The target, S-adenosylmethionine decarboxylase: MKDLAPKIYRQRLIVEGKCNHPITNNQIKEYLKKLSSVLNMKTLIDPVTHKSDKYGWAGWIHWESSGCHFYAWDKPFPFFSSDIYTCKKFDIDTAIKFTNEFFRAKEIVFKSV

The starting binder, a nanobody: QVQLVESGGGLVQAGGSLRLSCAASGRTSHIPITGWFRQAQGKEREFVATIIRFLGETYYTNSVKGRFTISRDDATNTVYLQMNSLKPEDTAIYYCAATFRYSPDLLRSPSLYDYWGQGTQVTVSS

Predicted complex (target, then binder):
């Protein structure tokens, strides 16, 4: 991908995983709030969650430096996708480790952009 | 994609040491999980060691614990296997393997690893 603005810092990380158990609303809110502390991000809007009959759980947190969108499904199996986008540098390994440990994932994949 | 090239194999007397290197190219900077497997003549490929970057953890097969050390150098995208106190039963082709998937139950299984080198021969004489 061509970088149209090399002097504007942008960092993206996707972490997805399979879990043994369905992910609850309280877990999503706790995850997003703790992720802020773990990545040293200033929260401007506390976690917001919503359940859709069609799509499962959605969660979002807004940081001064952007935020994290989170989605969780129960079917066909418990699965999550955490999409982190920031204009402030964060440690990728820290984000992956925390996400894996928080959900006790059976399997995770990740990609940084 | 990722290409892995092993080096550092050779002939060594029992009790000696070798350091294997696994250099990664083609993909930029960040391989999360790298492992070493070995295959002795007439046997199945077996797990030796793995290193998980984002956990800072290493795992070893029992027969090499205390003798082998897996490590990484992020600046060069290289993973090493330091093999000390070598025994004739360590004789094998050593393969470097890599994956972008983490599954704790499959770390010791070749099936987790999507990228493989061509191997380097290690021969330990009596």
């Amino acid at each position: 991908m061509k970088d149209l603005a090399p002097k504007i810092y942008r960092q993206r990380l996707i972490v997805e995983g399979k879990c043994n158990h369905p992910i609850t609303n309280n877990q999503i809110k706790e995850y997003l709030k703790k992720l802020s502390s773990v990545l040293n991000m200033k929260t401007l809007i506390d976690p917001v969650t919503h359940k859709s009959d069609k799509y499962g759980w959605a969660g979002w947190i807004h940081w001064e430096s952007s935020g994290c969108h989170f989605y969780a499904w129960d079917k066909p199996f418990p699965f999550f996708s955490s999409d982190i986008y920031t204009c402030k540098k964060f440690d990728i390994d820290t984000a992956i480790k925390f996400t894996n440990e928080f959900f006790r994932a059976k399997e995770i994949v990740f990609k940084s952009v | 994609q990722v290409q892995l090239v092993e080096s550092g194999g050779g002939l060594v007397q029992a009790g000696g040491s070798l350091r294997l290197s696994c250099a990664a190219s083609g993909r930029t900077s960040h391989i999360p999980i790298t492992g070493w497997f070995r295959q002795a003549q007439g046997k199945e490929r077996e797990f030796v060691a793995t290193i998980i970057r984002f956990l800072g953890e290493t795992y070893y097969t029992n027969s090499v614990k205390g003798r082998f050390t897996i490590s990484r150098d992020d600046a060069t995208n290289t993973v090493y296997l330091q093999m000390n106190s070598l025994k004739p039963e360590d004789t094998a082709i050593y393969y470097c393997a890599a994956t972008f998937r983490y599954s704790p139950d499959l770390l010791r299984s070749p099936s987790l690893y999507d990228y493989w080198g061509q191997g380097t021969q290690v021969t330990v004489s009596s």

The site is where a target helix, carrying Asp93, Ile96, Lys97 and Asn100, lies beside a strand running from Lys106 to Ser112. All three of the nanobody's CDR loops reach it. Residues are numbered sequentially along each chain, without an antibody scheme. Every interface here is a computed model and every outcome a prediction from scoring it, with nothing measured.

Problem: What does Pro104→Phe in CDR3 do?

Solution: The score is about level, so proline stays. Both side chains only graze the target's Lys106, and the larger ring finds nothing more to rest on.

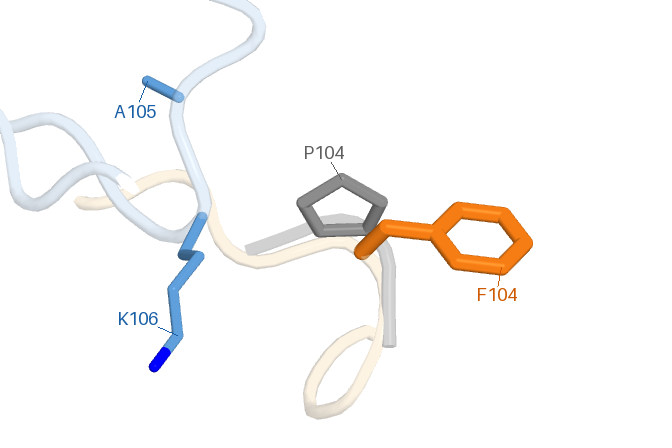
Pro104→Phe near target Ala105 and Lys106, with the old side chain gray, the new one orange and target residues blue. Dashes in these pictures mark polar contacts in a single prediction; a bond that most other predictions lack is treated as absent in the text.

Problem: How do Arg53→Tyr and Phe54→Tyr fare together in CDR2?

Solution: This candidate is predicted to bind far worse and is dropped. Arg53 forms a salt bridge with target Asp93, while Phe54 nestles among Asp93, Ile96, Lys97, Ile108 and Phe110. The double tyrosine cannot be placed reliably, and the blame cannot be divided between the replacements.

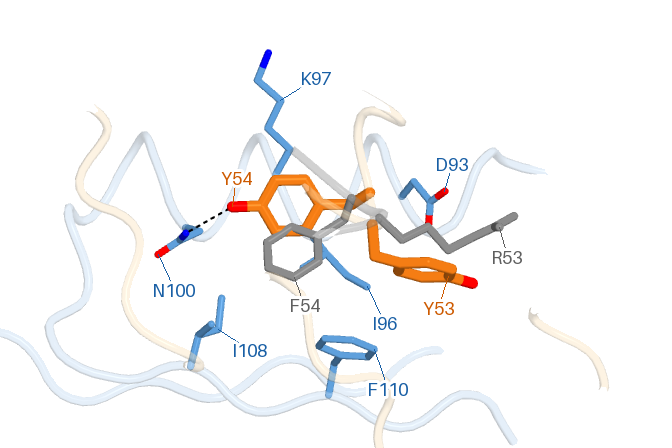
Arg53→Tyr and Phe54→Tyr with target Asp93, Ile96, Lys97, Asn100, Ile108 and Phe110.

Problem: What about Arg53→Gln alone?

Solution: Predicted binding hardly moves, and arginine is retained. Glutamine still lies against target Asp93, with a hydrogen bond in place of the salt bridge, suggesting that the charge is dispensable. Elsewhere, binder Arg101 gains packing against Glu107, and binder Leu55 loses touch with Lys97.

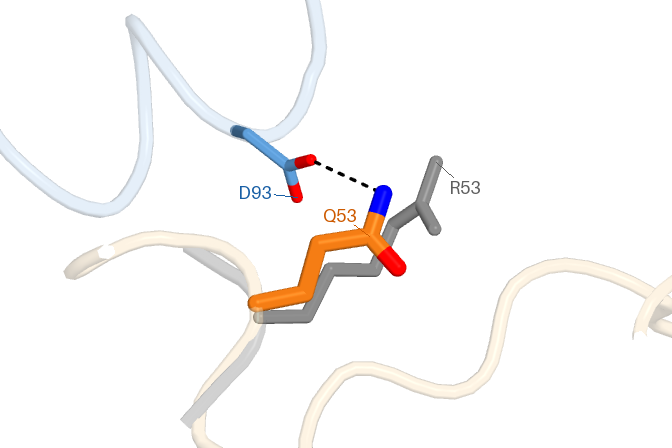
Arg53→Gln beside target Asp93.

Problem: What follows from Phe54→His?

Solution: The modelled interaction gets much weaker, with no trustworthy pose, so phenylalanine stays. Its ring bridges the target's helix and strand, touching the nonpolar Ile96, Ile108 and Phe110. Histidine is also aromatic, but probably too small and polar for that patch.

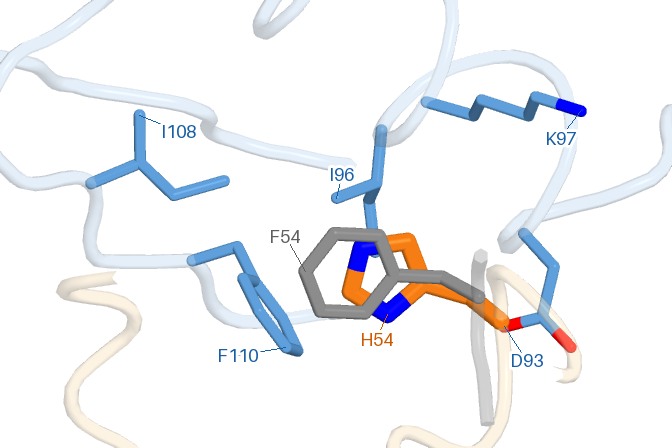
Phe54→His, overlaid on the earlier pose, among target Asp93, Ile96, Lys97, Ile108 and Phe110.

Problem: How does Tyr102→Phe in CDR3 compare?

Solution: It roughly ties with the working design, which keeps tyrosine. Either ring packs against target Asn100 and Ile108, and the backbone hydrogen bond to Ile108 survives. The hydroxyl appears to add little.

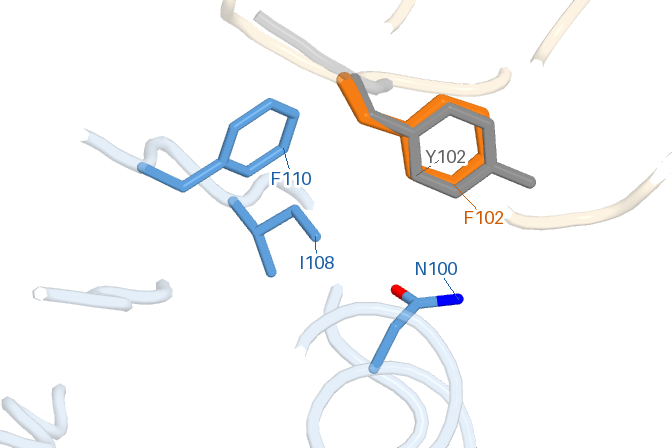
Tyr102→Phe with target Asn100, Ile108 and Phe110.

Problem: What happens with Phe100→Tyr and Ser103→Tyr, both in CDR3?

Solution: The pair is inferior by the score and is set aside. Binder position 100 still only brushes the target strand, and position 103 still leans on Glu107, but binder Arg101 loses its salt bridge to that glutamate. That loss may contribute, though neither replacement is tested alone here.

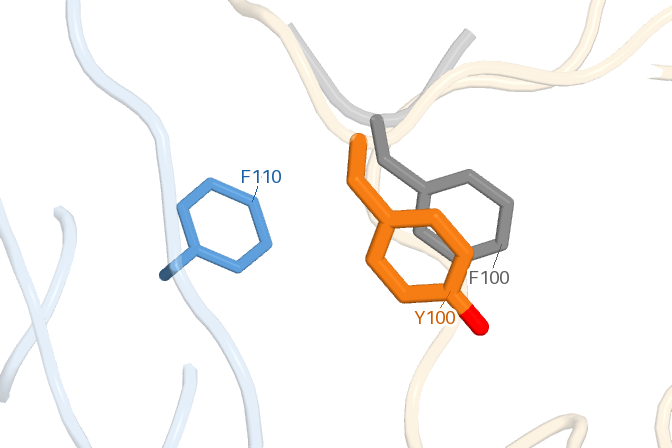
Phe100→Tyr near target Phe110.

Problem: What is the effect of Pro32→Arg in CDR1?

Solution: Predicted binding is essentially unchanged, so the working design stands. Arginine keeps proline's contact with target Phe110, reaches Ile92 and forms a salt bridge with Asp93. The cost of ordering and desolvating a long, charged side chain may cancel these gains.

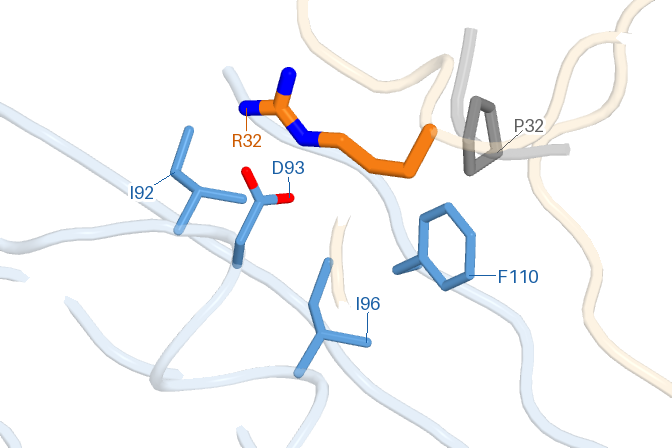
Pro32→Arg with target Ile92, Asp93, Ile96 and Phe110.

Problem: How does Tyr102→Pro turn out?

Solution: It is predicted to diminish binding sharply and is discarded, with no dependable pose. Proline lacks both the aromatic ring that meets target Asn100 and Ile108 and a backbone NH, so it may also disrupt the main-chain pairing with Ile108.

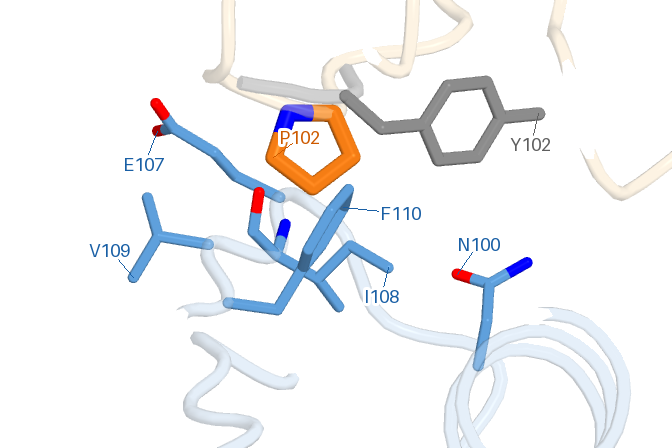
Tyr102→Pro, overlaid on the earlier pose, with target Asn100 and Glu107 through Phe110.

Problem: What does His30→Asp do in CDR1?

Solution: It is predicted to boost binding and enters the working design. Histidine hydrogen-bonds to target Asp93, whereas aspartate rests against Lys111 and hydrogen-bonds to the backbone of Ser112. A negative side chain plausibly suits the lysine's neighborhood. Meanwhile, binder Arg53 picks up target Phe110, and binder Phe54 gives up Ile108.

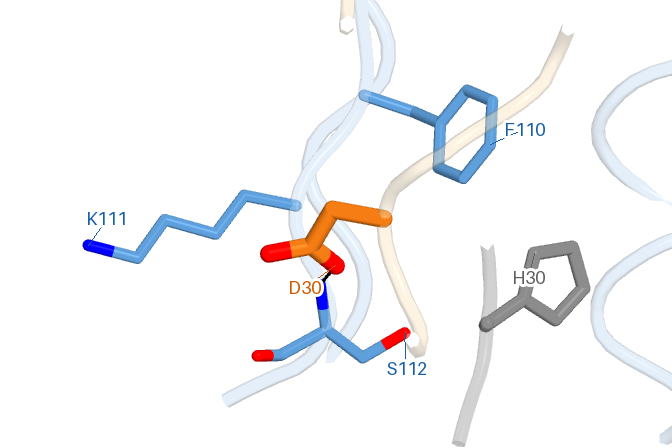
His30→Asp with target Phe110, Lys111 and Ser112, the old binder overlaid on the new pose.

Problem: What comes of combining Phe100→Gly and Arg101→Tyr in CDR3?

Solution: The modelled interaction gets weaker, and neither is kept. The nanobody adopts a different pose, with Gly100 making a backbone hydrogen bond to target Ser112 and Tyr101 lying against Lys111. These contacts apparently fail to make up for Arg101's packing against Glu107 and Val109 and its salt bridge, though either replacement could drive the shift.

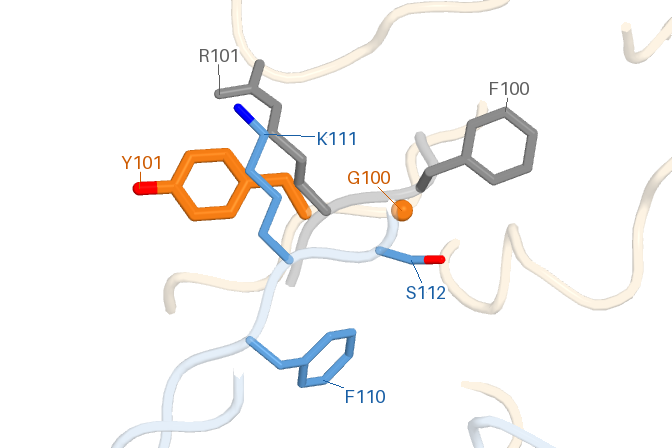
Phe100→Gly and Arg101→Tyr with target Phe110, Lys111 and Ser112, the old binder overlaid on the new pose.

Problem: How does Tyr102→Leu fare?

Solution: It is far inferior by the score, so tyrosine remains. Tyrosine holds target Ile108 through packing and a backbone hydrogen bond, while the leucine candidate settles into no reliable arrangement. Since phenylalanine is tolerated, a flat ring seems to matter beyond hydrophobicity alone.

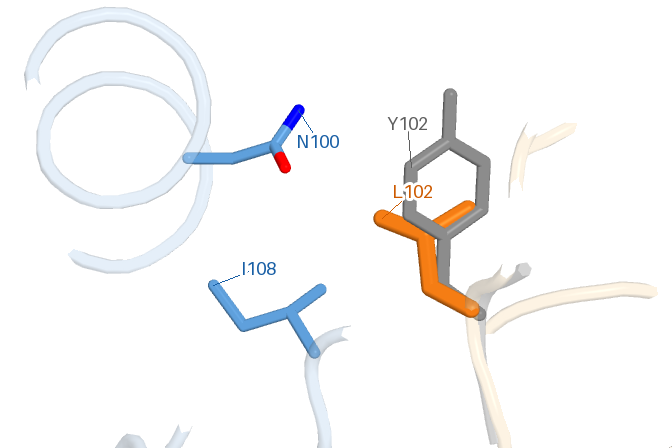
Tyr102→Leu with target Asn100 and Ile108.

Problem: What about Phe54→Gln in CDR2?

Solution: This candidate is predicted to bind much worse and is rejected, its placement uncertain. Phe54 now touches target Asp93, Ile96, Lys97, Asn100 and Phe110. Like histidine, glutamine probably cannot supply the broad nonpolar face that fits there.

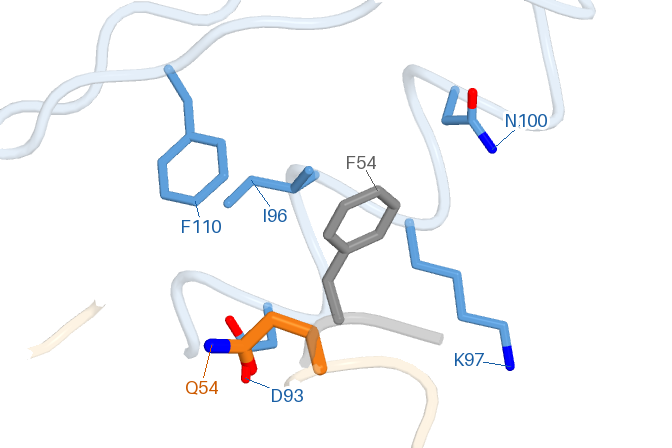
Phe54→Gln, overlaid on the earlier pose, among target Asp93, Ile96, Lys97, Asn100 and Phe110.

Problem: Where does Pro32→Ala in CDR1 lead?

Solution: The modelled interaction gets stronger, and Ala32 joins Asp30 in the working design. Both proline and alanine sit against target Phe110, so the contacts do not explain the gain. Removing proline's backbone constraint might let the loop settle more comfortably.

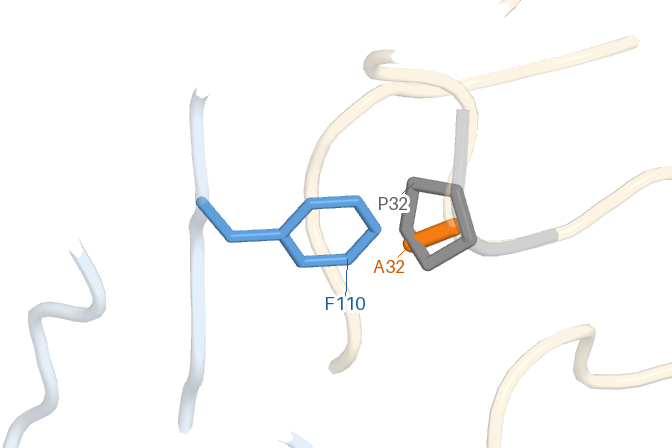
Pro32→Ala beside target Phe110.

Problem: What do Ser103→Ile and Arg108→Gly do together in CDR3?

Solution: The score stays about the same, and the pair is not adopted. Serine only skims target Lys106 and Glu107, whereas isoleucine packs against Glu107, but binder Arg101 loses its salt bridge there. Binder position 108 has no lasting target contact in either form.

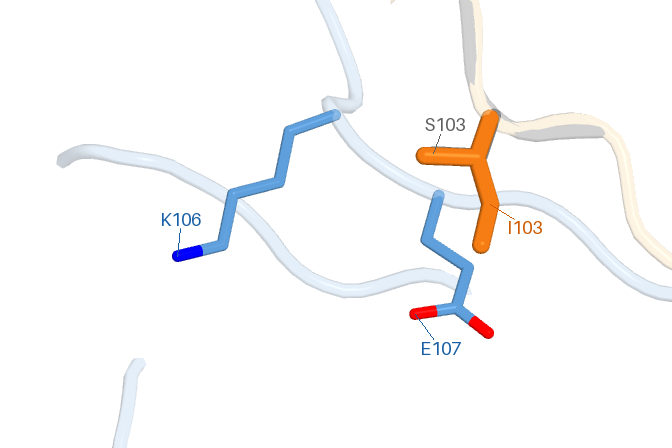
Ser103→Ile near target Lys106 and Glu107.

Problem: And Ser103→Ile paired with Ile33→Val in CDR1?

Solution: This candidate is superior by the score, and both replacements are carried forward. Ile103 again meets target Glu107, and Arg101 again loses its salt bridge, which is evidently not essential. Binder position 33 has no steady target contact before or after. The contacts do not explain why this pairing gains, and neither replacement can take sole credit.

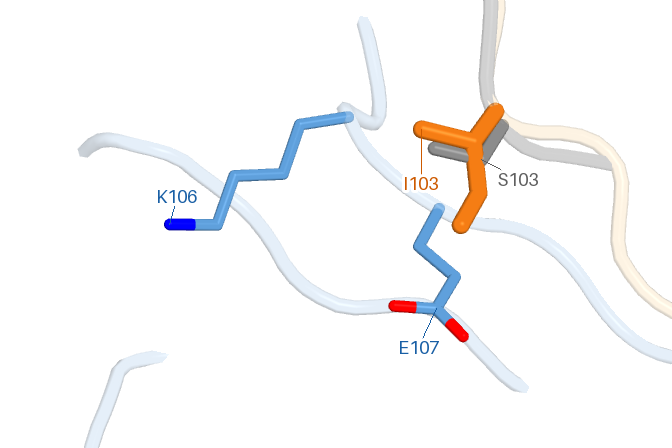
Ser103→Ile beside target Lys106 and Glu107.

Problem: How does Tyr102→Leu behave in this updated working design?

Solution: It is again predicted to bind far worse and is left out. This time leucine retains the backbone hydrogen bond and packing with target Ile108, which binder Phe54 also reaches, but the contact between position 102 and target Asn100 disappears. Backbone pairing thus seems insufficient without the aromatic ring.

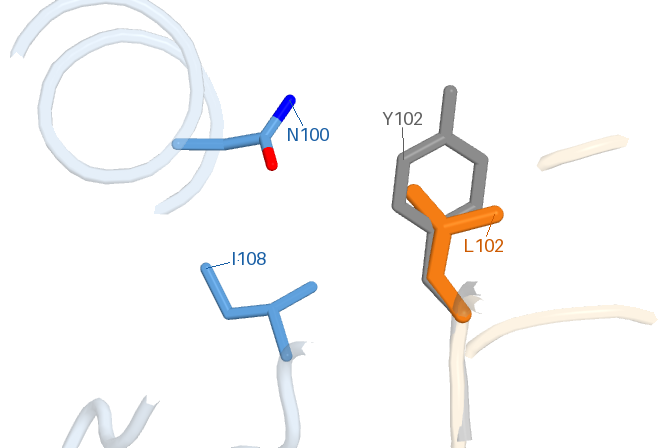
Tyr102→Leu beside target Asn100 and Ile108.

Problem: What does Phe100→Tyr in CDR3 do by itself?

Solution: Predicted binding is much the same, so phenylalanine stays. Either residue only grazes target Ile108 and Val109, although binder Asp30 regains its hydrogen bond to the Ser112 backbone. This hints that Ser103→Tyr was the costly half of the earlier pair, though the surrounding sequence has since changed.

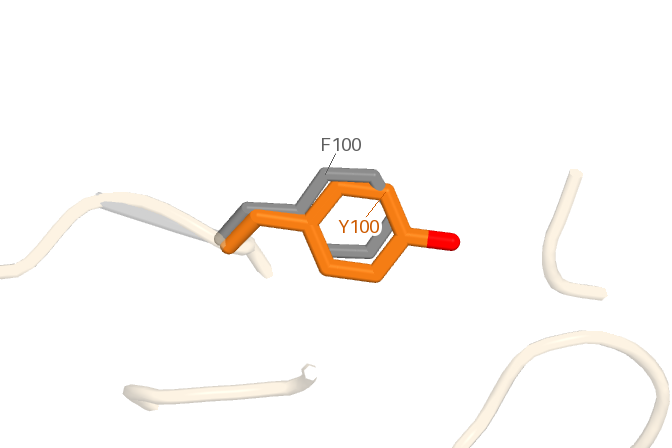
Phe100→Tyr, with no target residue near enough to draw.

The best design overall carries His30→Asp, Pro32→Ala, Ile33→Val and Ser103→Ile. It is predicted to bind far better than the start, with a confidently modelled interface.

Its sequence: QVQLVESGGGLVQAGGSLRLSCAASGRTSDIAVTGWFRQAQGKEREFVATIIRFLGETYYTNSVKGRFTISRDDATNTVYLQMNSLKPEDTAIYYCAATFRYIPDLLRSPSLYDYWGQGTQVTVSS

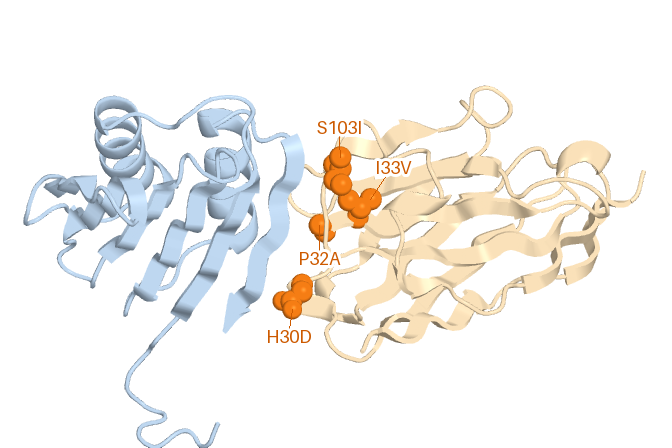
The final complex, with the target pale blue, the binder pale orange and side chains that differ from the start as orange spheres.

For this target, the predictions favor two aromatic anchors on the binder. One is phenylalanine at 54, lying between the target's helix and Phe110. The other is tyrosine or phenylalanine at 102, packed against target Asn100 and Ile108 with its backbone bonded to the strand.

Around these anchors, the models prefer aspartate at 30 beside target Lys111, a small alanine at 32 against Phe110, and isoleucine at 103 against Glu107 when accompanied by valine at 33. Arginine or glutamine at 53 can partner target Asp93. The predictions argue against polar replacements at 54, nonaromatic ones at 102, and the pairings of Gly100 with Tyr101 and Tyr100 with Tyr103. An extra salt bridge, by itself, is no promise of stronger predicted binding.